Fitting a nanobody to the helices and loops of a carrier domain

A surface that mixes charged and oily groups is awkward to bind, because covering the oily parts can strip water from charges that then need new partners. Our target, a bacterial carrier domain-containing protein, poses this problem. Its helices present D5, K6, R67 and E68 along with hydrophobic L9 and I70 and polar N74, while its loops add M1, P25 and D26. No binder here has been made or tested, and all structures and outcomes are computed.

The target sequence: MGTEDKRVLELVAKVARKDVAAVSPDLRIAEDLGVKSVGRIELAALLEDELGVEIGNFEMRKPKTVREVIGLVNSKL

The starting nanobody: QVQLQQSGGGLVQAGGSLRLSCAASGRTGSITLVGWFRQAPGKEREFVGGIDTILDTTTYADSVRGRFTISRDDAKATVYLQMNSLKPEDTAVYYCATSNTGTVSSIDDDNGIWGQGTQVTVSS

The predicted pose of the binder on its target:
């Protein structure tokens, strides 16, 4: 697990309003977790604030799964 | 971006062992799946085994289960394929690949970053 993977999972869980234990890398952001346009904006802001990364609006719309969000964040650390 | 450098192949007698290495450079923190594949002459490339670095799980093709083991050294950004009890039918060019989408067995030319390949030849 990458250095910040656990924190990314926690932030995804927070936005999705789910227990972090229920958030798997293979889950789809919209279809499985219910995180859509407004939630993706919120997630990007939390990731930027807590991890010090910069995520563009177009970048945060591309990940389909939690794994892809983790990969995006880790590419910027 | 990530680059993969492979090493460790060669010629070995049946029943022998080899360890292949797949060393990543660049933004290695972004790697979440690493798979091993092989391609024998005249055959399609096939999945051998892989590791999911988020779930910390390994998966193996039936043909190598019990003989091959995947491990990693995070400090060196390197994944290893330990091949034991080698058979002539294991002869192939072995590739490592990484992806952040799909499953480790579904890594392909479109979604993956691939190493250069390492020849393994098992003589009888």
């Amino acid at each position: 697990m990458g250095t910040e993977d656990k924190r990314v999972l926690e932030l995804v869980a927070k936005v999705a309003r789910k227990d972090v234990a229920a958030v798997s890398p293979d889950l789809r952001i919209a279809e499985d977790l219910g995180v859509k346009s407004v939630g993706r904006i919120e997630l990007a802001a939390l990731l930027e604030d807590e991890l010090g990364v910069e995520i563009g609006n177009f970048e945060m719309r591309k990940p389909k799964t939690v794994r892809e969000v983790i990969g995006l964040v880790n590419s910027k650390l | 971006q990530v680059q993969l450098q492979q090493s460790g192949g060669g010629l070995v007698q049946a029943g022998g062992s080899l360890r292949l290495s797949c060393a990543a450079s660049g933004r290695t923190g972004s790697i979440t799946l690493v798979g091993w594949f092989r391609q024998a002459p005249g055959k399609e490339r096939e999945f051998v085994g892989g590791i999911d670095t988020i779930l910390d799980t390994t998966t193996y093709a039936d043909s190598v289960r019990g003989r091959f083991t995947i491990s990693r050294d995070d400090a060196k950004a390197t994944v290893y394929l330990q091949m034991n009890s080698l058979k002539p039918e294991d002869t192939a060019v072995y590739y490592c690949a990484t992806s952040n989408t799909g499953t480790v067995s579904s890594i392909d030319d479109d979604n993956g970053i691939w190493g250069q390949g390492t020849q393994v030849t098992v003589s009888s």

Numbering runs sequentially along each chain, without an antibody scheme. Initially, the binder's CDR1 loop reaches the target's R67, N74 and S75, CDR2 meets M1, P25, R67 and I70, and CDR3 touches E68. Every change is to the binder, and each mutant is built from and compared with the current lead, the best design so far.

The first mutant, I31V and L33Q in CDR1 with N100Q in CDR3, is predicted to be strongly affinity-enhancing. The binder shifts position. Where I31 had no steady contact, V31 rests on the target's M1 and forms a backbone hydrogen bond with it. Q33 lies against the target's R67, as leucine did, while position 100 remains peripheral. The binder's T32 also gains a backbone hydrogen bond to R67. Credit cannot be divided yet, and all three changes carry forward.

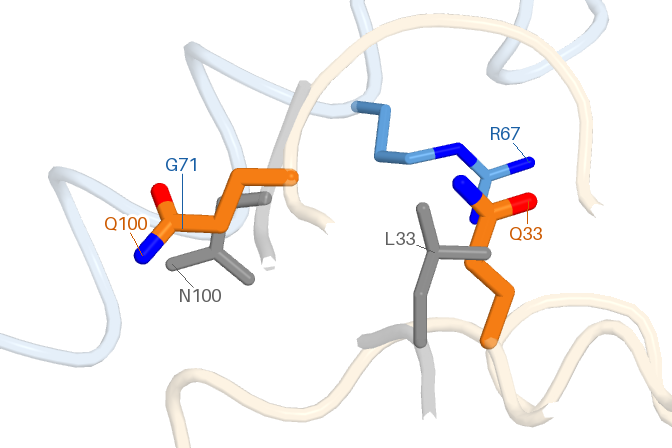
N100Q and L33Q near the target's R67 and G71, with old side chains gray, new ones orange and target residues blue. Only one of the repeated predictions is pictured each time, with dashes for its possible hydrogen bonds; the text goes by what most predictions agree on, which may be fewer bonds.

For T32Y, L55M and S99A, one in each loop, the predicted verdict is severely destabilizing for binding. No reliable bound structure emerges. The binder's T32 had been hydrogen-bonding to the target's R67 and packing against it, so a bulky tyrosine there is a plausible culprit, though not an isolated one.

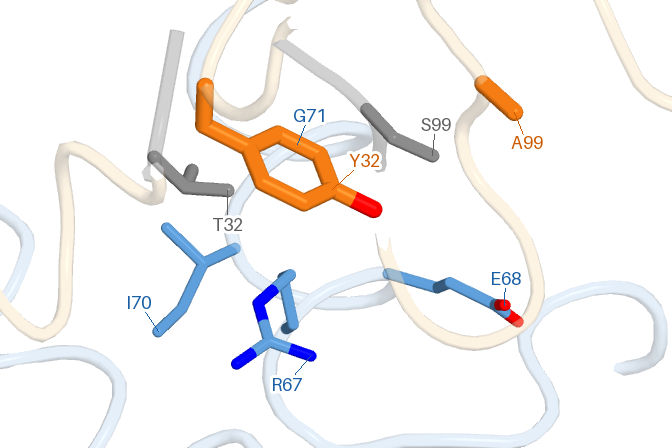
T32Y and S99A near the target's R67, E68, I70 and G71.

With G29S in CDR1 and L55Q in CDR2, binding would probably improve. Serine keeps glycine's backbone hydrogen bond to the target's N74 and adds packing there, though the bond to M1 goes. Glutamine retains leucine's contact with the target's P25, reaches L9 and hydrogen-bonds to the V23 backbone. The binder's Q33 also gains a hydrogen bond to R67. This becomes the current lead.

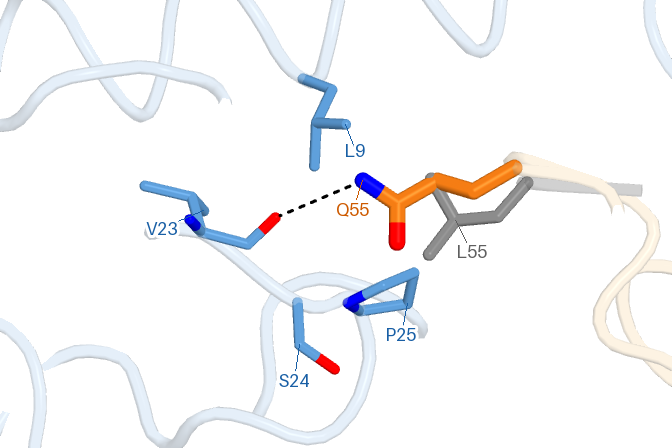
L55Q beside the target's L9, V23, S24 and P25.

The predicted effect of R27I in CDR1 and T53N in CDR2 is a large reduction in binding. Isoleucine settles on the target's S75, which arginine only grazed, but asparagine largely loses threonine's contact with M1. The binder's V31 also loses its bond to M1, so a disturbed grip on the target's N-terminus may be the cost.

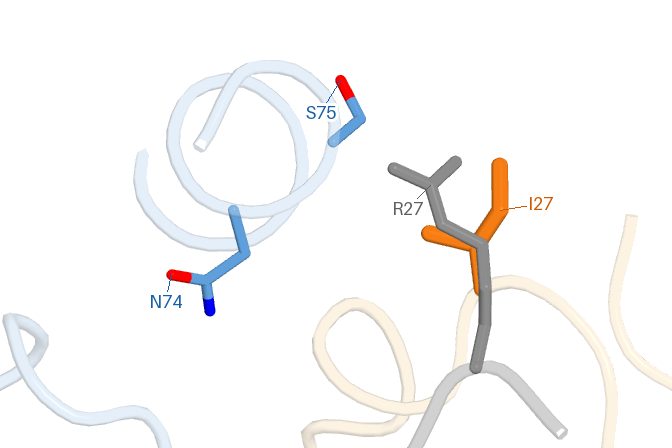
R27I beside the target's N74 and S75.

Combining S29T and V31I in CDR1 with G102P in CDR3 is expected to underperform the current lead badly. T29 and I31 both touch the target's M1, and P102 meets D26, T65 and R67. Yet position 31 loses its backbone bond to M1, and the binder's T101 stops packing against E68. The new contacts apparently do not compensate.

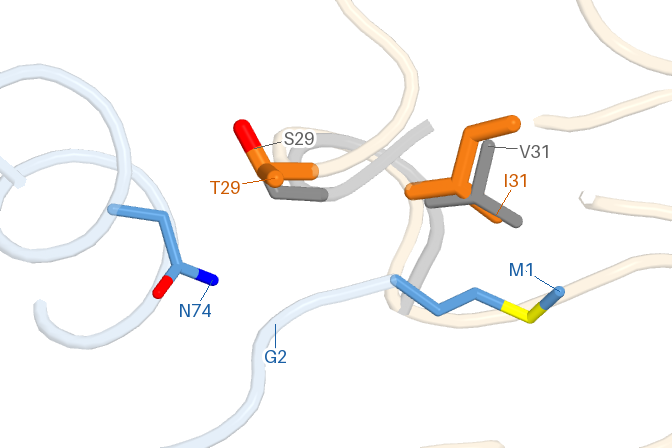
S29T and V31I near the target's M1, G2 and N74.

The CDR3 pair S99Y and Q100T is classed as strongly affinity-reducing in the predictions. Both original residues merely brush the target, and their replacements touch it even less. The damage may be indirect, since the binder's Q33 loses its hydrogen bond to R67 and T101 its packing on E68.

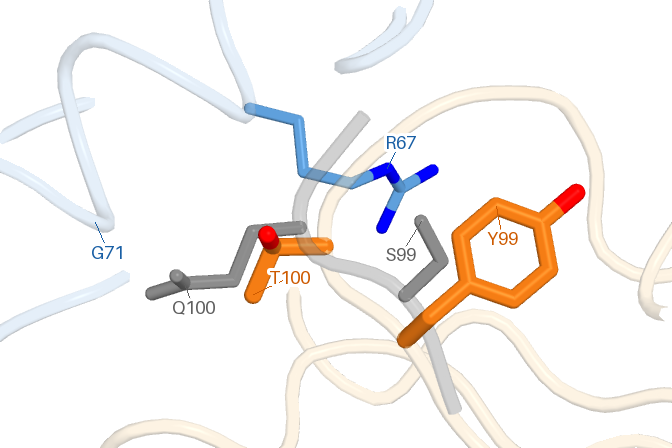
Q100T and S99Y near the target's R67 and G71.

For V31A and T32A in CDR1 with T103V in CDR3, the computed verdict is heavily destabilizing, with no convincing complex. Alanine lacks the hydroxyl that T32 can offer the target's R67, and it shrinks position 31 beside M1. These losses seem likelier causes than the change to T103, which only skims the target's D26.

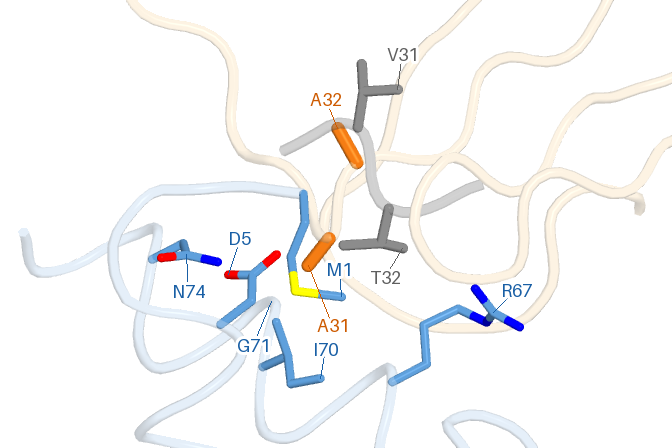
T32A and V31A near the target's M1, D5, R67 and N74.

If S29T, Q33N and T53L were made together, binding would probably be badly compromised. T29 adds contact with the target's M1 and G2, but L53 hardly reaches M1, which threonine packed against. N33 still touches R67 without glutamine's hydrogen bond, perhaps because its amide sits on a shorter arm.

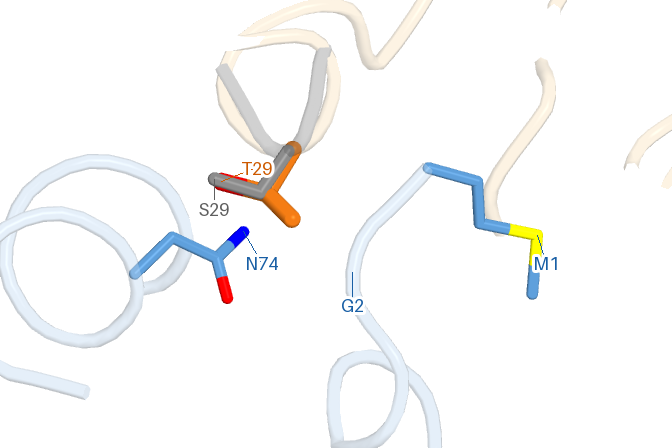
S29T near the target's M1, G2 and N74.

Against the current lead, the expected effect of S29T with T103I is weaker binding. T29 keeps serine's contacts with the target's N74 and adds G2, while I103 presses on D26. Covering a carboxylate with hydrocarbon could be costly, but S29T has now appeared in three unfavorable combinations, so either change may be responsible.

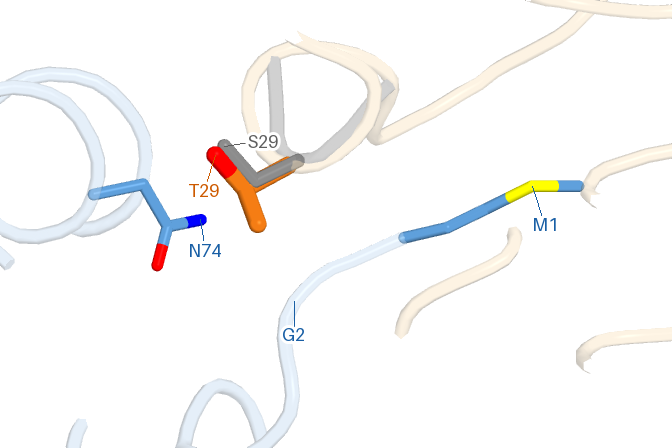
S29T beside the target's M1, G2 and N74.

The mutant with D52V in CDR2 and T103G in CDR3 is predicted to fall far behind the current lead, and it finds no dependable binding position. Valine cannot replace aspartate's salt bridge to the target's R67. That is the likelier loss, although glycine could also loosen CDR3.

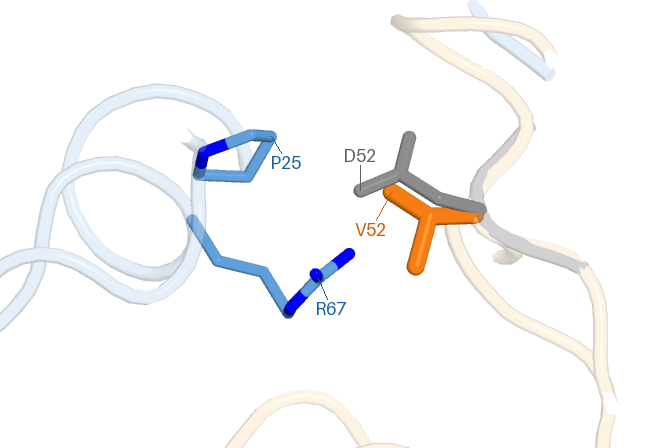
D52V, laid onto the current lead's pose, near the target's P25 and R67.

On its own, D109E in CDR3 is predicted to be about affinity-neutral. The charge is preserved, and neither side chain makes steady contact with the target. The current lead stays.

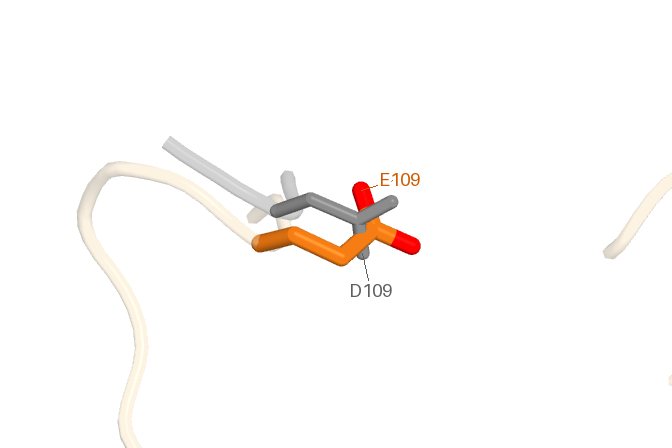
D109E, with no target residue close enough to be drawn.

The modelled verdict on T28D in CDR1 with I54W and Q55L in CDR2 is sharply destabilizing, and no credible complex forms. The binder's I54 had nestled among the target's D5, P25 and I70, where tryptophan may be too large. Leucine also cannot make Q55's side-chain hydrogen bond, and D28 adds charge near the target's M1, so the cause is uncertain.

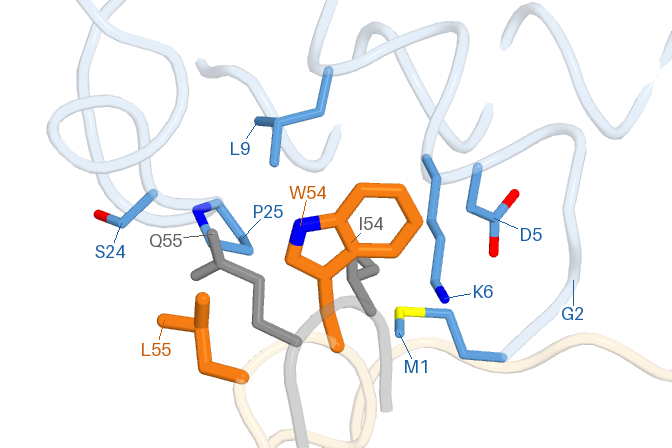
I54W and Q55L near the target's M1, D5, L9 and P25.

With Q55I alone, binding would probably be improved. Isoleucine keeps the contact with the target's P25 but gives up L9 and the hydrogen bond to V23, and the binder's D52 comes close to the like-charged D26. These contacts do not explain the gain, though a branched hydrocarbon may suit the proline ring and cost less to pull out of water. This is now the current lead.

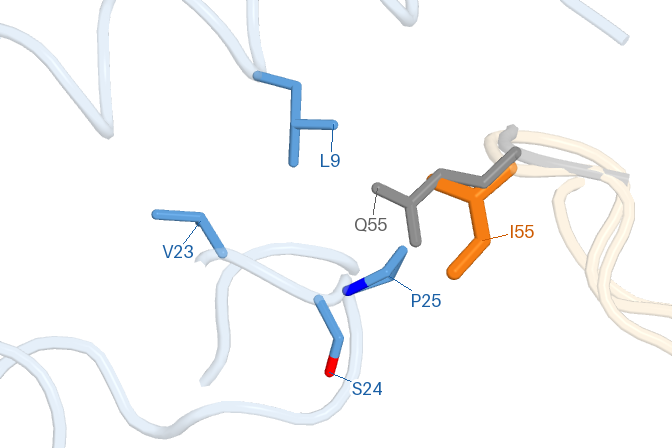
Q55I beside the target's L9, V23, S24 and P25.

The computed effect of T32N in CDR1 is a reduction in binding. Asparagine keeps the same kinds of hydrogen bonding and packing with the target's R67, so the contacts give no clear reason. Threonine's compact, branched shape may simply fit better.

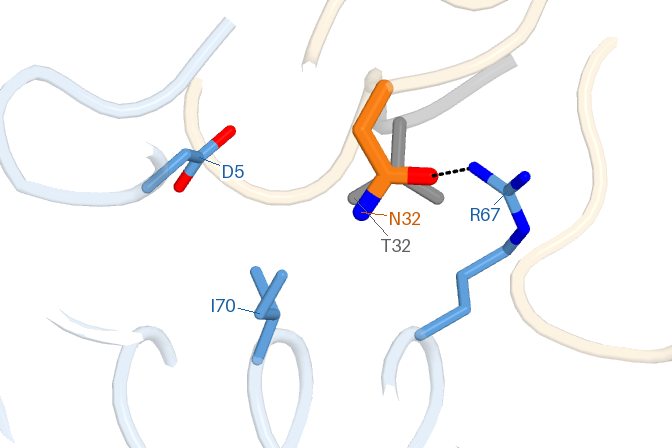
T32N near the target's D5, R67 and I70.

The CDR3 set S99T, Q100I and G102N is expected to trail the current lead by a wide margin. Positions 99 and 102 lose their faint contacts. I100 packs against the target's E68 while the binder's T101 ceases to, and D52 leaves P25. Setting a purely oily side chain against that acid may be a poor exchange.

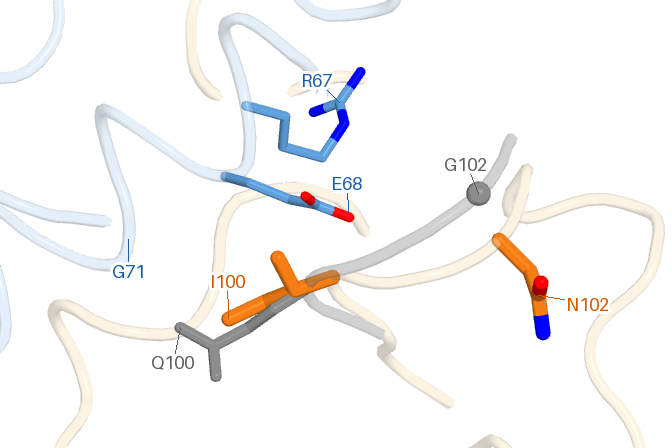
Q100I and G102N near the target's R67, E68 and G71.

The reversion Q33L in CDR1 is predicted to be strongly affinity-reducing. Both residues pack against the target's R67, but the binder's D52 loses contact with P25. An amide probably makes a better neighbor for arginine's charged tip than leucine does. This single change suggests that L33Q contributed to the first mutant's gain.

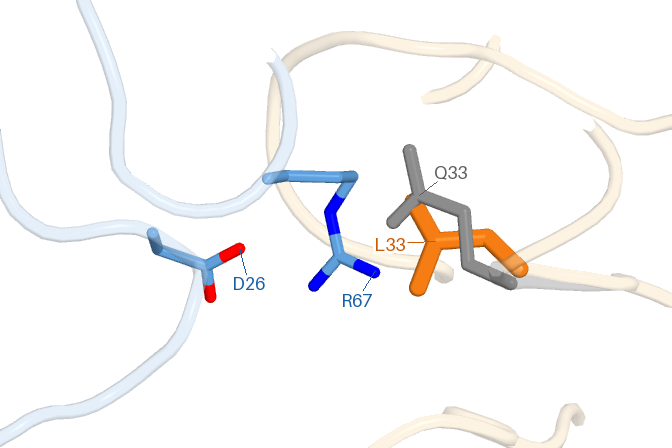
Q33L beside the target's D26 and R67.

For V31D in CDR1 with S99T and G102P in CDR3, the predicted verdict is severely destabilizing, with no trustworthy bound arrangement. Aspartate puts a charge where valine lay against the target's oily M1. Both CDR3 changes, at the fringe of R67, have also appeared in other unfavorable mutants, so blame cannot be assigned.

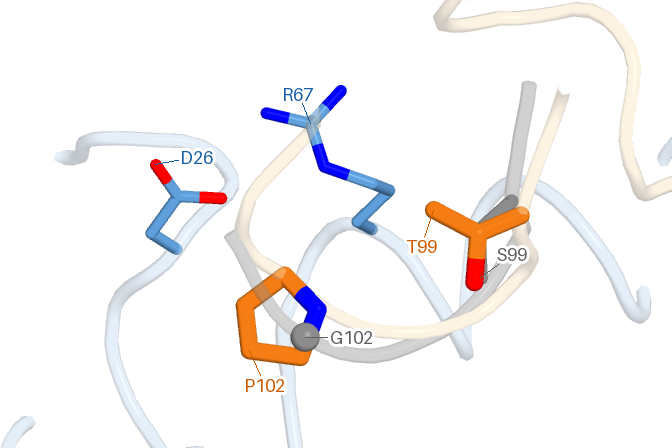
G102P and S99T near the target's D26 and R67.

If R27S and T53M were made, binding would probably suffer greatly. Serine loses arginine's light touch on the target's N74 and S75, while methionine packs against M1 as threonine did. Such modest contact differences leave the size of the drop unexplained.

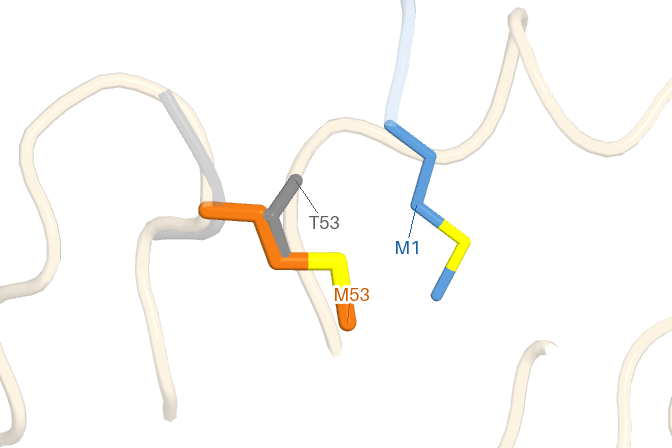
T53M beside the target's M1.

The predicted effect of Q33D, I54N and T103H, one in each loop, is a steep reduction, with no well-defined complex. Aspartate might attract the target's R67, but it also brings negative charge near D26. Asparagine at position 54 replaces the hydrocarbon that met the target's P25 and I70, and histidine enlarges a peripheral position. Any of them could contribute.

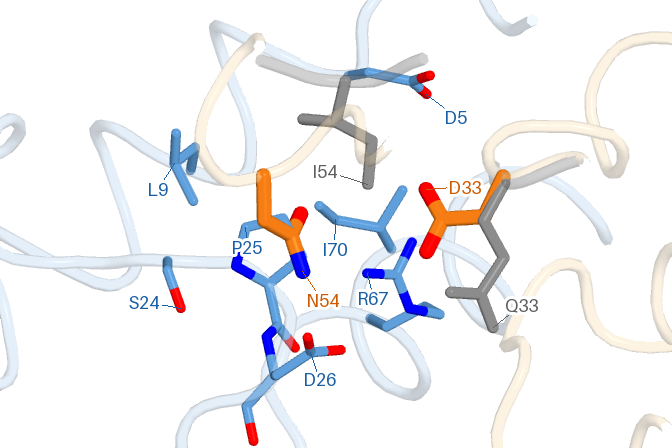
I54N and Q33D, laid onto the current lead's pose, near the target's P25, D26, R67 and I70.

The best design overall is the Q55I mutant, which differs from the start by G29S, I31V, L33Q, L55I and N100Q. It is predicted to bind far better than the starting nanobody, with a confidently modelled interface.

Its sequence: QVQLQQSGGGLVQAGGSLRLSCAASGRTSSVTQVGWFRQAPGKEREFVGGIDTIIDTTTYADSVRGRFTISRDDAKATVYLQMNSLKPEDTAVYYCATSQTGTVSSIDDDNGIWGQGTQVTVSS

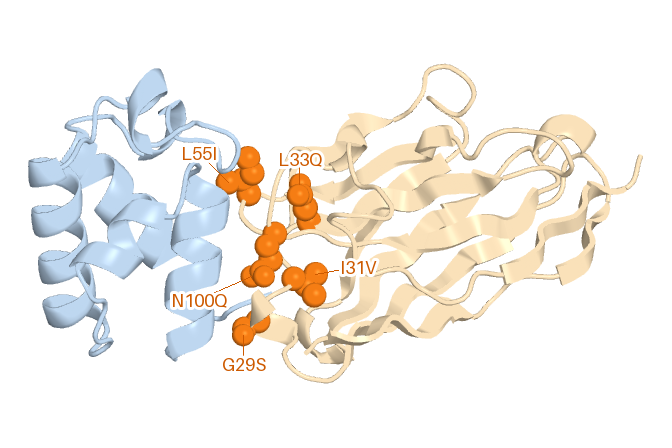
The final complex, with the target pale blue, the binder pale orange and side chains that differ from the start as orange spheres.

The predictions favor surrounding the target's R67 with polar partners: threonine at binder position 32, glutamine at 33 and a salt-bridging aspartate at 52. They favor compact side chains, V31 and T53, against the target's M1, and a small serine at 29 against N74. Isoleucines at binder positions 54 and 55 suit the surface around the target's P25, while the binder's T101 covers E68.

The clearest things to avoid are leucine at 33 and asparagine at 32, each predicted to weaken binding on its own. Evidence from combined changes also argues against bulk at 32 or 54, charge at 31, losing the acid at 52 and reworking positions 99 to 103. Extra contacts alone are a poor guide here, since several mutants add them and are still predicted to bind less well.